# Nanobody mutations at the strand edge of a nudix hydrolase

The site on this YffH/AdpP family nudix-type nucleoside diphosphatase mixes carboxylates, tyrosines and leucines along β-strands and a neighbouring helix. It posed a chemical problem: a binder had to cover nonpolar surface while compensating any polar groups it stripped of water.

Target sequence: MDFEEKTIKRQKIYKGNITEYEVFTVELPNGQEASREIVWHGDAAGVLAFKDDKLICVKQYRKPIERLSIELPCGLIEEGETADQAALRELEEETGYRALDLNYVTEFYNSPGFTNEKLYLYESEDLTQVEEPLDQDPDEFIEVVKLSYDQAWDLVDQGLINDSKTIFALYYWQLKLAKGD

Starting nanobody (VHH): QVQLVESGGGLVQAGGSLRLSCAASGRTFNTFLYGWFRQAPGKEREIVGAIYGAGGDTYYADSVRGRVTISRDYAQNTVYLQMNSLKPEDTAVYYCAAVKRIRVDSRYAPSQFAYWGQGTQVTVSS

Every structure and binding effect here came from calculation, not experiment. Numbering is sequential along each chain, not by an antibody scheme. Mutations were always in the binder, each design being compared with the baseline, the best design up to that point.

## Design 1: G56P

Gly56 in CDR2 only grazed the target's Tyr120. Placed in the baseline, G56P appeared favorable to predicted binding and was carried forward. Proline packed against the target's Ala83 and Tyr120, probably adding nonpolar contact while stiffening the loop.

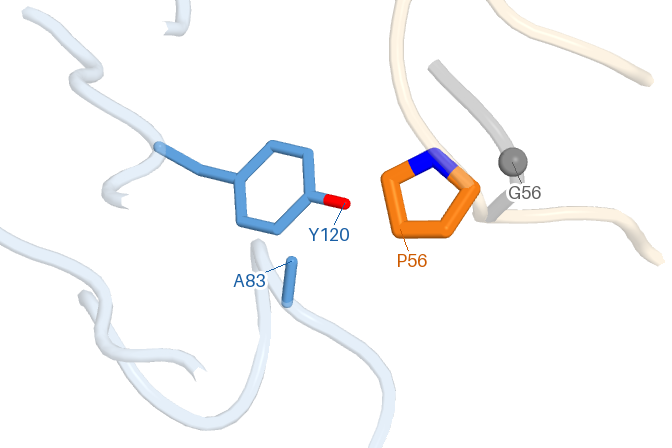
G56P beside target Ala83 and Tyr120, with the old side chain gray, the new one orange and target residues blue. Here and below, any dashes link polar atoms that lie close in one sampled model; a bond that most other predictions lack is treated as absent in the text.

## Design 2: Y52R and G53R

In CDR2, Tyr52 hydrogen-bonded to the target's Asp84 and lay against its Tyr104, while Gly53 had no lasting contact. The pair hurt computed binding and was dropped.

Arg53 formed a salt bridge with target Glu107. Arg52 still touched Tyr104 but lost the Asp84 bond, and binder residues 54, 55 and 57 each lost a contact. Disruption across the loop may have outweighed the new charge pair.

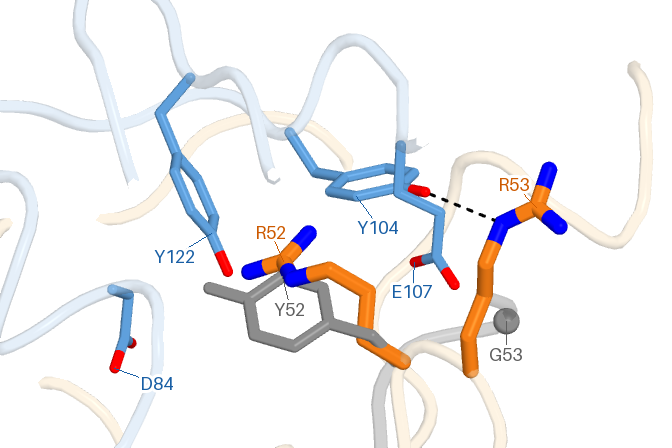
Y52R and G53R with target Asp84, Tyr104, Glu107 and Tyr122.

## Design 3: I102K

Ile102 in CDR3 shared a backbone hydrogen bond with the target's Leu102. Predicted binding after I102K was far weaker, and the baseline stood. The variant could not be placed reliably. Lysine has the same backbone groups, so the likely cause was replacing a β-branched, nonpolar side chain with a flexible, charged one.

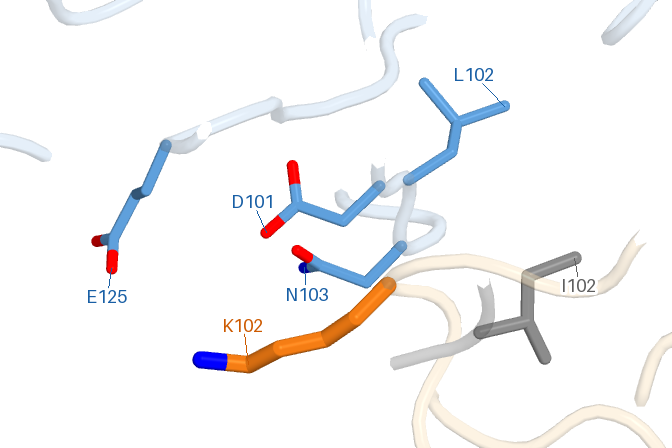
I102K laid onto the earlier design's pose, near target Asp101, Leu102, Asn103 and Glu125.

## Design 4: Y52F and G55T

Tyr52 contacted the target's Asp84 and Tyr104, and Gly55, also in CDR2, made a backbone hydrogen bond to target Glu107. Together, the mutations seemed very unfavorable in the model and were discarded. No dependable binding mode emerged. Removing the tyrosine hydroxyl or putting a branched residue in the turn could each have been responsible.

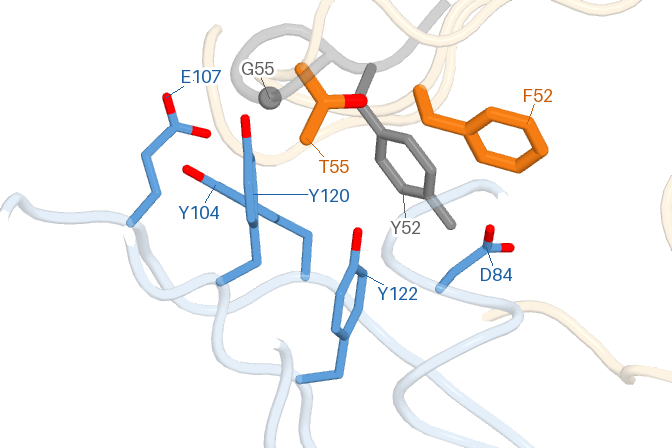
Y52F and G55T with target Asp84, Tyr104, Glu107 and Tyr120.

## Design 5: T31I, G55R and R107P

Thr31 in CDR1 brushed the target's Tyr104, Gly55 bonded to its Glu107, and Arg107 in CDR3 paired with its Asp84. The combination helped computed binding and became the baseline.

Arg55 lay along target Ile77 and Tyr120, Ile31 remained peripheral, and Pro107 had no stable partner. The binder's unchanged Phe32 now packed against target Asp84, Leu102 and Tyr104, while its Pro56 left Tyr120. This repacking may have repaid the lost salt bridge, though no single mutation could be credited.

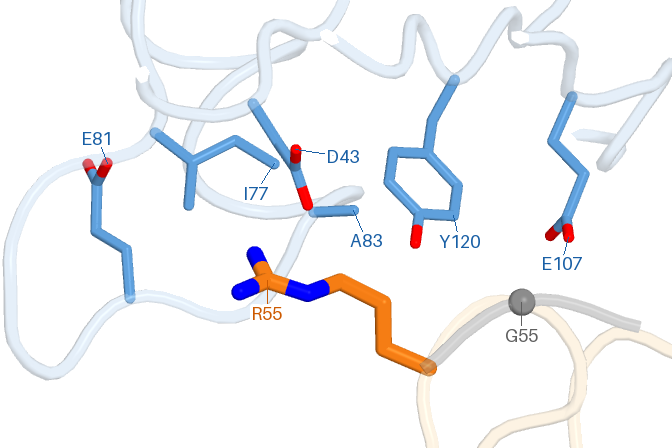
G55R with target Asp43, Ile77, Glu107 and Tyr120.

## Design 6: G53R

Gly53 barely reached the target's Tyr104. Predicted binding after G53R was stronger, and the mutation was kept. Arg53 packed against that ring, displacing the binder's Ala54, and three other binder residues gained contacts. Arginine's long chain and flat guanidinium suit an aromatic face, a plausible source of the gain. Design 2 had included this mutation, but with Y52R and on another baseline.

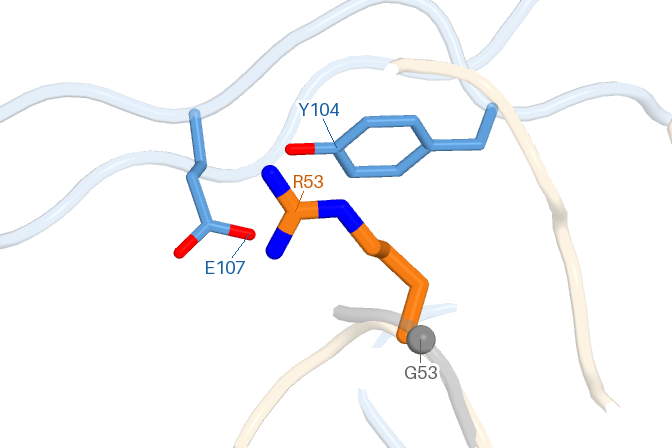
G53R with target Tyr104 and Glu107.

## Design 7: Y52R, R101T and P107R

Tyr52 rested against the target's Asp84. Arg101 in CDR3 formed salt bridges with target Asp101 and Glu125 and hydrogen-bonded to Asn103, while Pro107 was unengaged. The set appeared strongly unfavorable to modelled binding and was not kept.

Arg52 gained a salt bridge to Asp84, but Thr101 only touched Asp101 and Arg107 found no partner. Losing the polar network at binder position 101 was the likeliest cost, although it was not isolated.

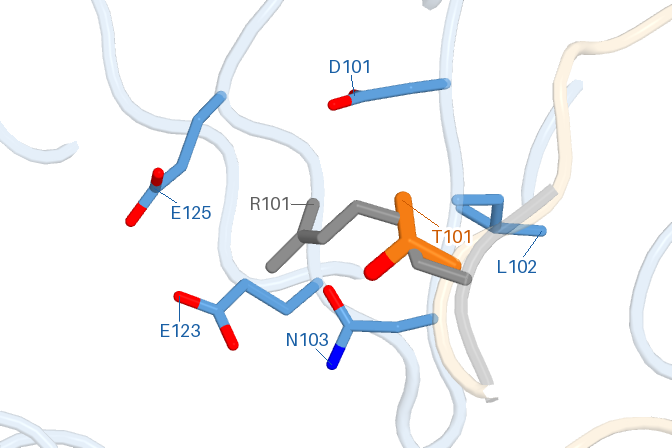
R101T with target Asp101, Asn103, Glu123 and Glu125.

## Design 8: R53N, R55G and P110A

Arg53 covered the target's Tyr104. Arg55 paired with target Asp43 and lay across Ile77, Ala83 and Tyr120, while Pro110 in CDR3 made no persistent contact. These mutations hurt predicted binding badly and were dropped.

Asn53 scarcely reached Tyr104, and neither Gly55 nor Ala110 engaged the target. Shortening both arginines probably sacrificed packing and charge pairing together.

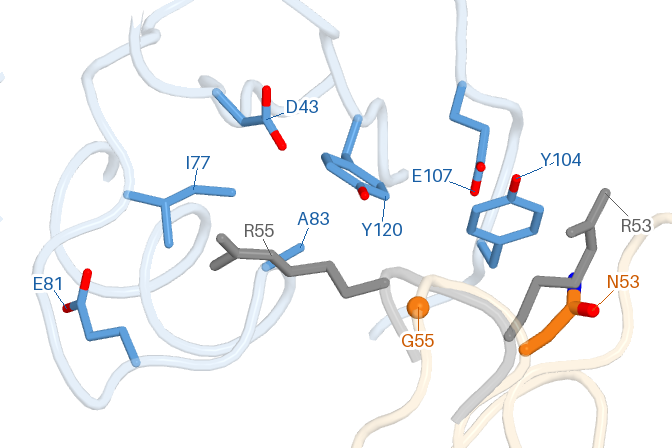
R55G and R53N with target Asp43, Ile77, Tyr104 and Tyr120.

## Design 9: Y52R and P56G

Tyr52 still leaned on the target's Asp84, and Pro56 no longer held any target contact. Computed binding after the pair was stronger, making this the new baseline.

Arg52 formed a salt bridge with Asp84 and packed against target Thr82, while Gly56 stayed free. Y52R had accompanied losses in designs 2 and 7, so its value apparently depended on context. Glycine may have let the loop accommodate it.

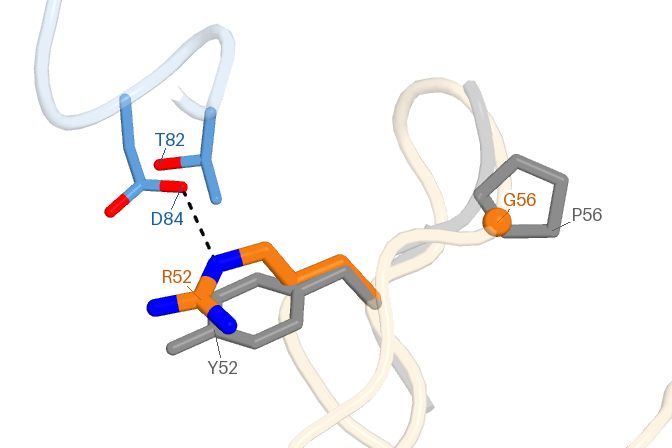
Y52R and P56G with target Thr82 and Asp84.

## Design 10: F32Q and R52Y

Phe32 in CDR1 packed against the target's Asp84, Leu102, Asn103, Tyr104 and Tyr122, and Arg52 paired with Asp84. The double mutation seemed highly unfavorable to predicted binding and was discarded.

Gln32 hydrogen-bonded to Asp84 and the Tyr104 backbone but left Leu102 and Tyr122, and Tyr52 offered Asp84 only packing. The new hydrogen bonds apparently could not replace both nonpolar burial and a salt bridge.

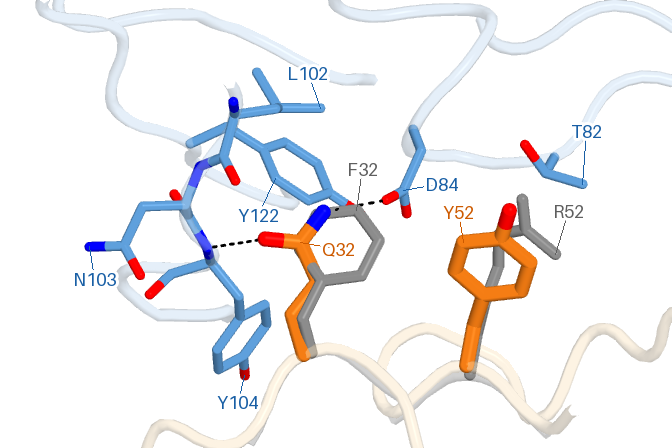
F32Q and R52Y with target Asp84, Leu102, Tyr104 and Tyr122.

## Design 11: R103S

Arg103 in CDR3 lay along the target's Leu100 and formed a salt bridge with its Asp126. R103S hurt computed binding severely, so arginine stayed. Serine kept neither contact, presumably being too short to cover the leucine and lacking the charge to pair with the carboxylate.

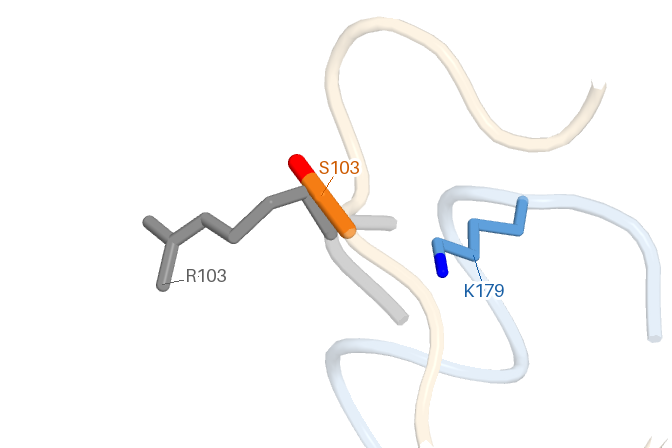
R103S near target Lys179, with the old binder laid onto the new pose.

## Design 12: F32L

Phe32 occupied the patch around the target's Leu102, Tyr104 and Tyr122. Predicted binding after F32L was about the same, and the baseline was retained. Leucine lost several contacts but still packed against both tyrosines, suggesting that nonpolar bulk mattered more here than aromaticity.

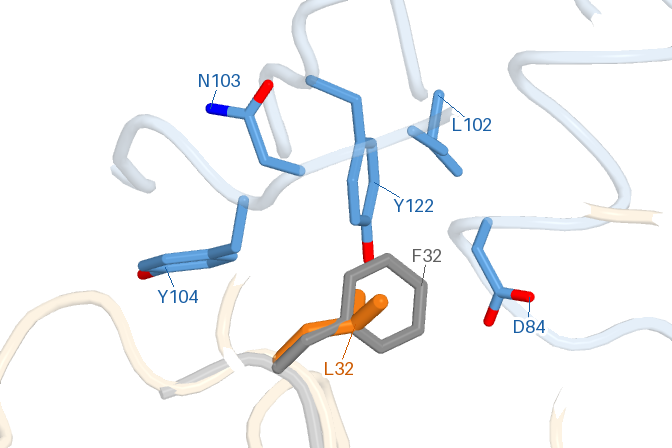
F32L with target Leu102, Tyr104 and Tyr122.

## Design 13: F32A

The same Phe32 ring spanned the target's Asp84, Leu102 and both tyrosines. F32A appeared unfavorable to modelled binding and was dropped. Alanine only skimmed Tyr104, and binder residues 101 to 103 each lost a contact. A methyl group probably left the patch underfilled, loosening the adjacent CDR3.

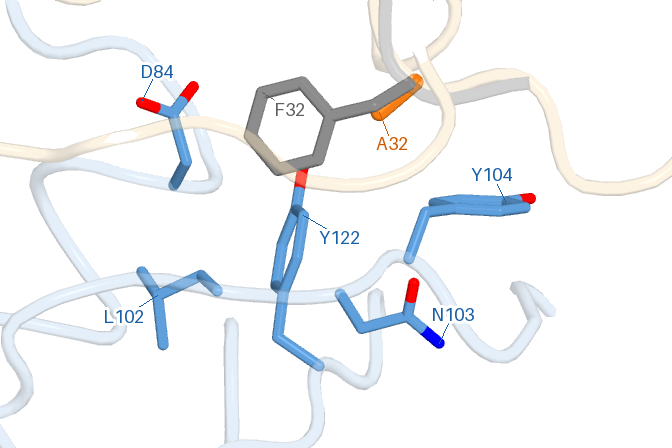
F32A with target Asp84, Leu102, Tyr104 and Tyr122.

## Design 14: N30S, K100R and R101K

Asn30 in CDR1 grazed the target's Tyr104, and Lys100 in CDR3 lightly touched target residues 102 to 104. Arg101 engaged target Asp101, Asn103 and Glu125. The set hurt predicted binding and was not adopted.

Lys101 preserved those interactions, Arg100 touched Asn103 and hydrogen-bonded to target Tyr172, and Ser30 made no contact. However, the binder's Phe32 withdrew from Asp84, Leu102 and Asn103. Since leucine had tolerated similar losses, the contacts did not fully explain the decline.

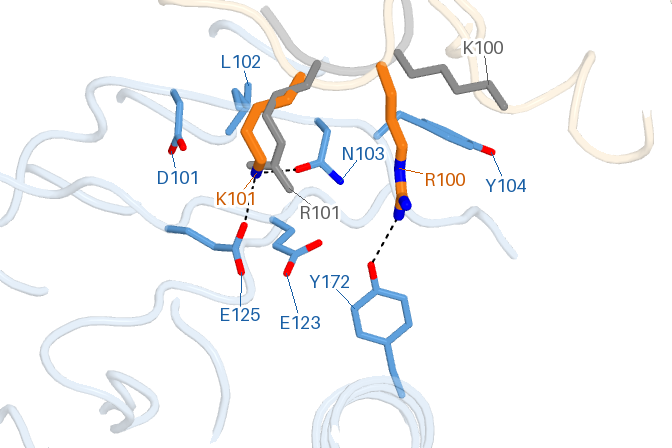
R101K and K100R with target Asp101, Asn103, Glu125 and Tyr172.

## Design 15: F32W

Phe32 reached from the target's Asp84 and Tyr122 to its strand residues 102 to 104. Computed binding after F32W was weaker, and phenylalanine stayed. Tryptophan kept Asp84 and both tyrosines but lost Leu102 and Asn103, and the binder's Arg101 lost its hydrogen bond to Asn103. The larger indole may have crowded the interface.

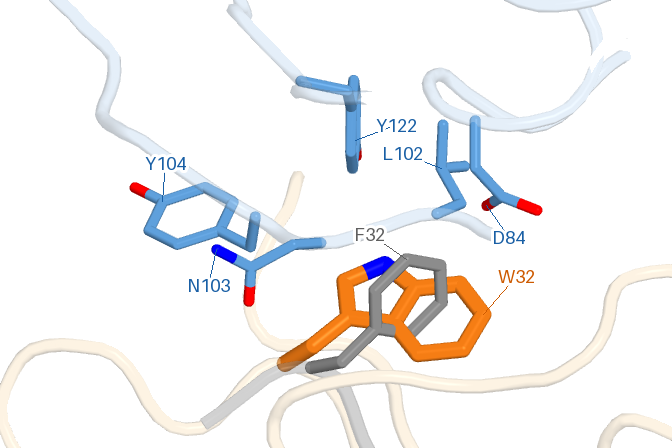
F32W with target Asp84, Leu102, Asn103, Tyr104 and Tyr122.

## The resulting nanobody

Design 9 was best overall, carrying T31I, Y52R, G53R, G55R and R107P, with position 56 back to glycine. Its interface was modelled confidently, and its predicted binding was far stronger than the starting design's.

Final sequence: QVQLVESGGGLVQAGGSLRLSCAASGRTFNIFLYGWFRQAPGKEREIVGAIRRARGDTYYADSVRGRVTISRDYAQNTVYLQMNSLKPEDTAVYYCAAVKRIRVDSPYAPSQFAYWGQGTQVTVSS

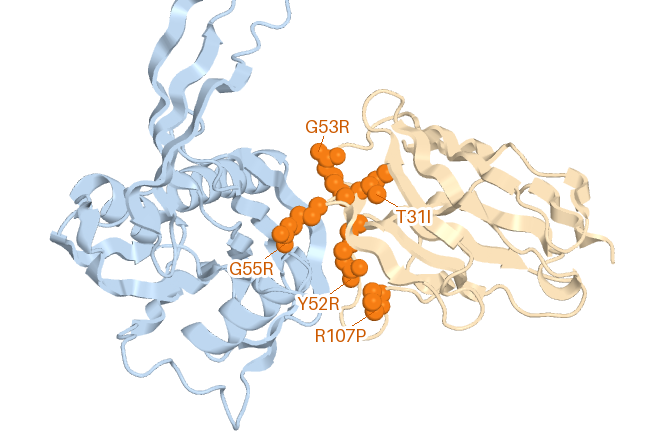
The final complex, with the target pale blue, the binder pale orange and side chains differing from the start as orange spheres.

## What this target wants from a binder

The predictions favored a CDR3 aligned with the target's strand, with binder Ile102 and Val104 making backbone hydrogen bonds to target Leu102 and Leu100 and packing against them. Positive side chains flanked the isoleucine: Arg101 for target Asp101 and Glu125, and Arg103 for Asp126.

In CDR2, they favored arginines that also packed: Arg52 at target Asp84, Arg53 on Tyr104, and Arg55 along Ile77 and Tyr120 toward Asp43. Arg52 was favored only in a design that also had Gly56. Binder position 32 needed a medium-sized nonpolar side chain, phenylalanine or leucine, against target Tyr104 and Tyr122.

The predictions argued against lysine at binder position 102, serine at 103, and alanine or tryptophan at 32. Shortening the arginines at 53, 55 or 101 also looked costly, though this was tested only in combinations. A new salt bridge did not guarantee a predicted gain when other contacts were lost.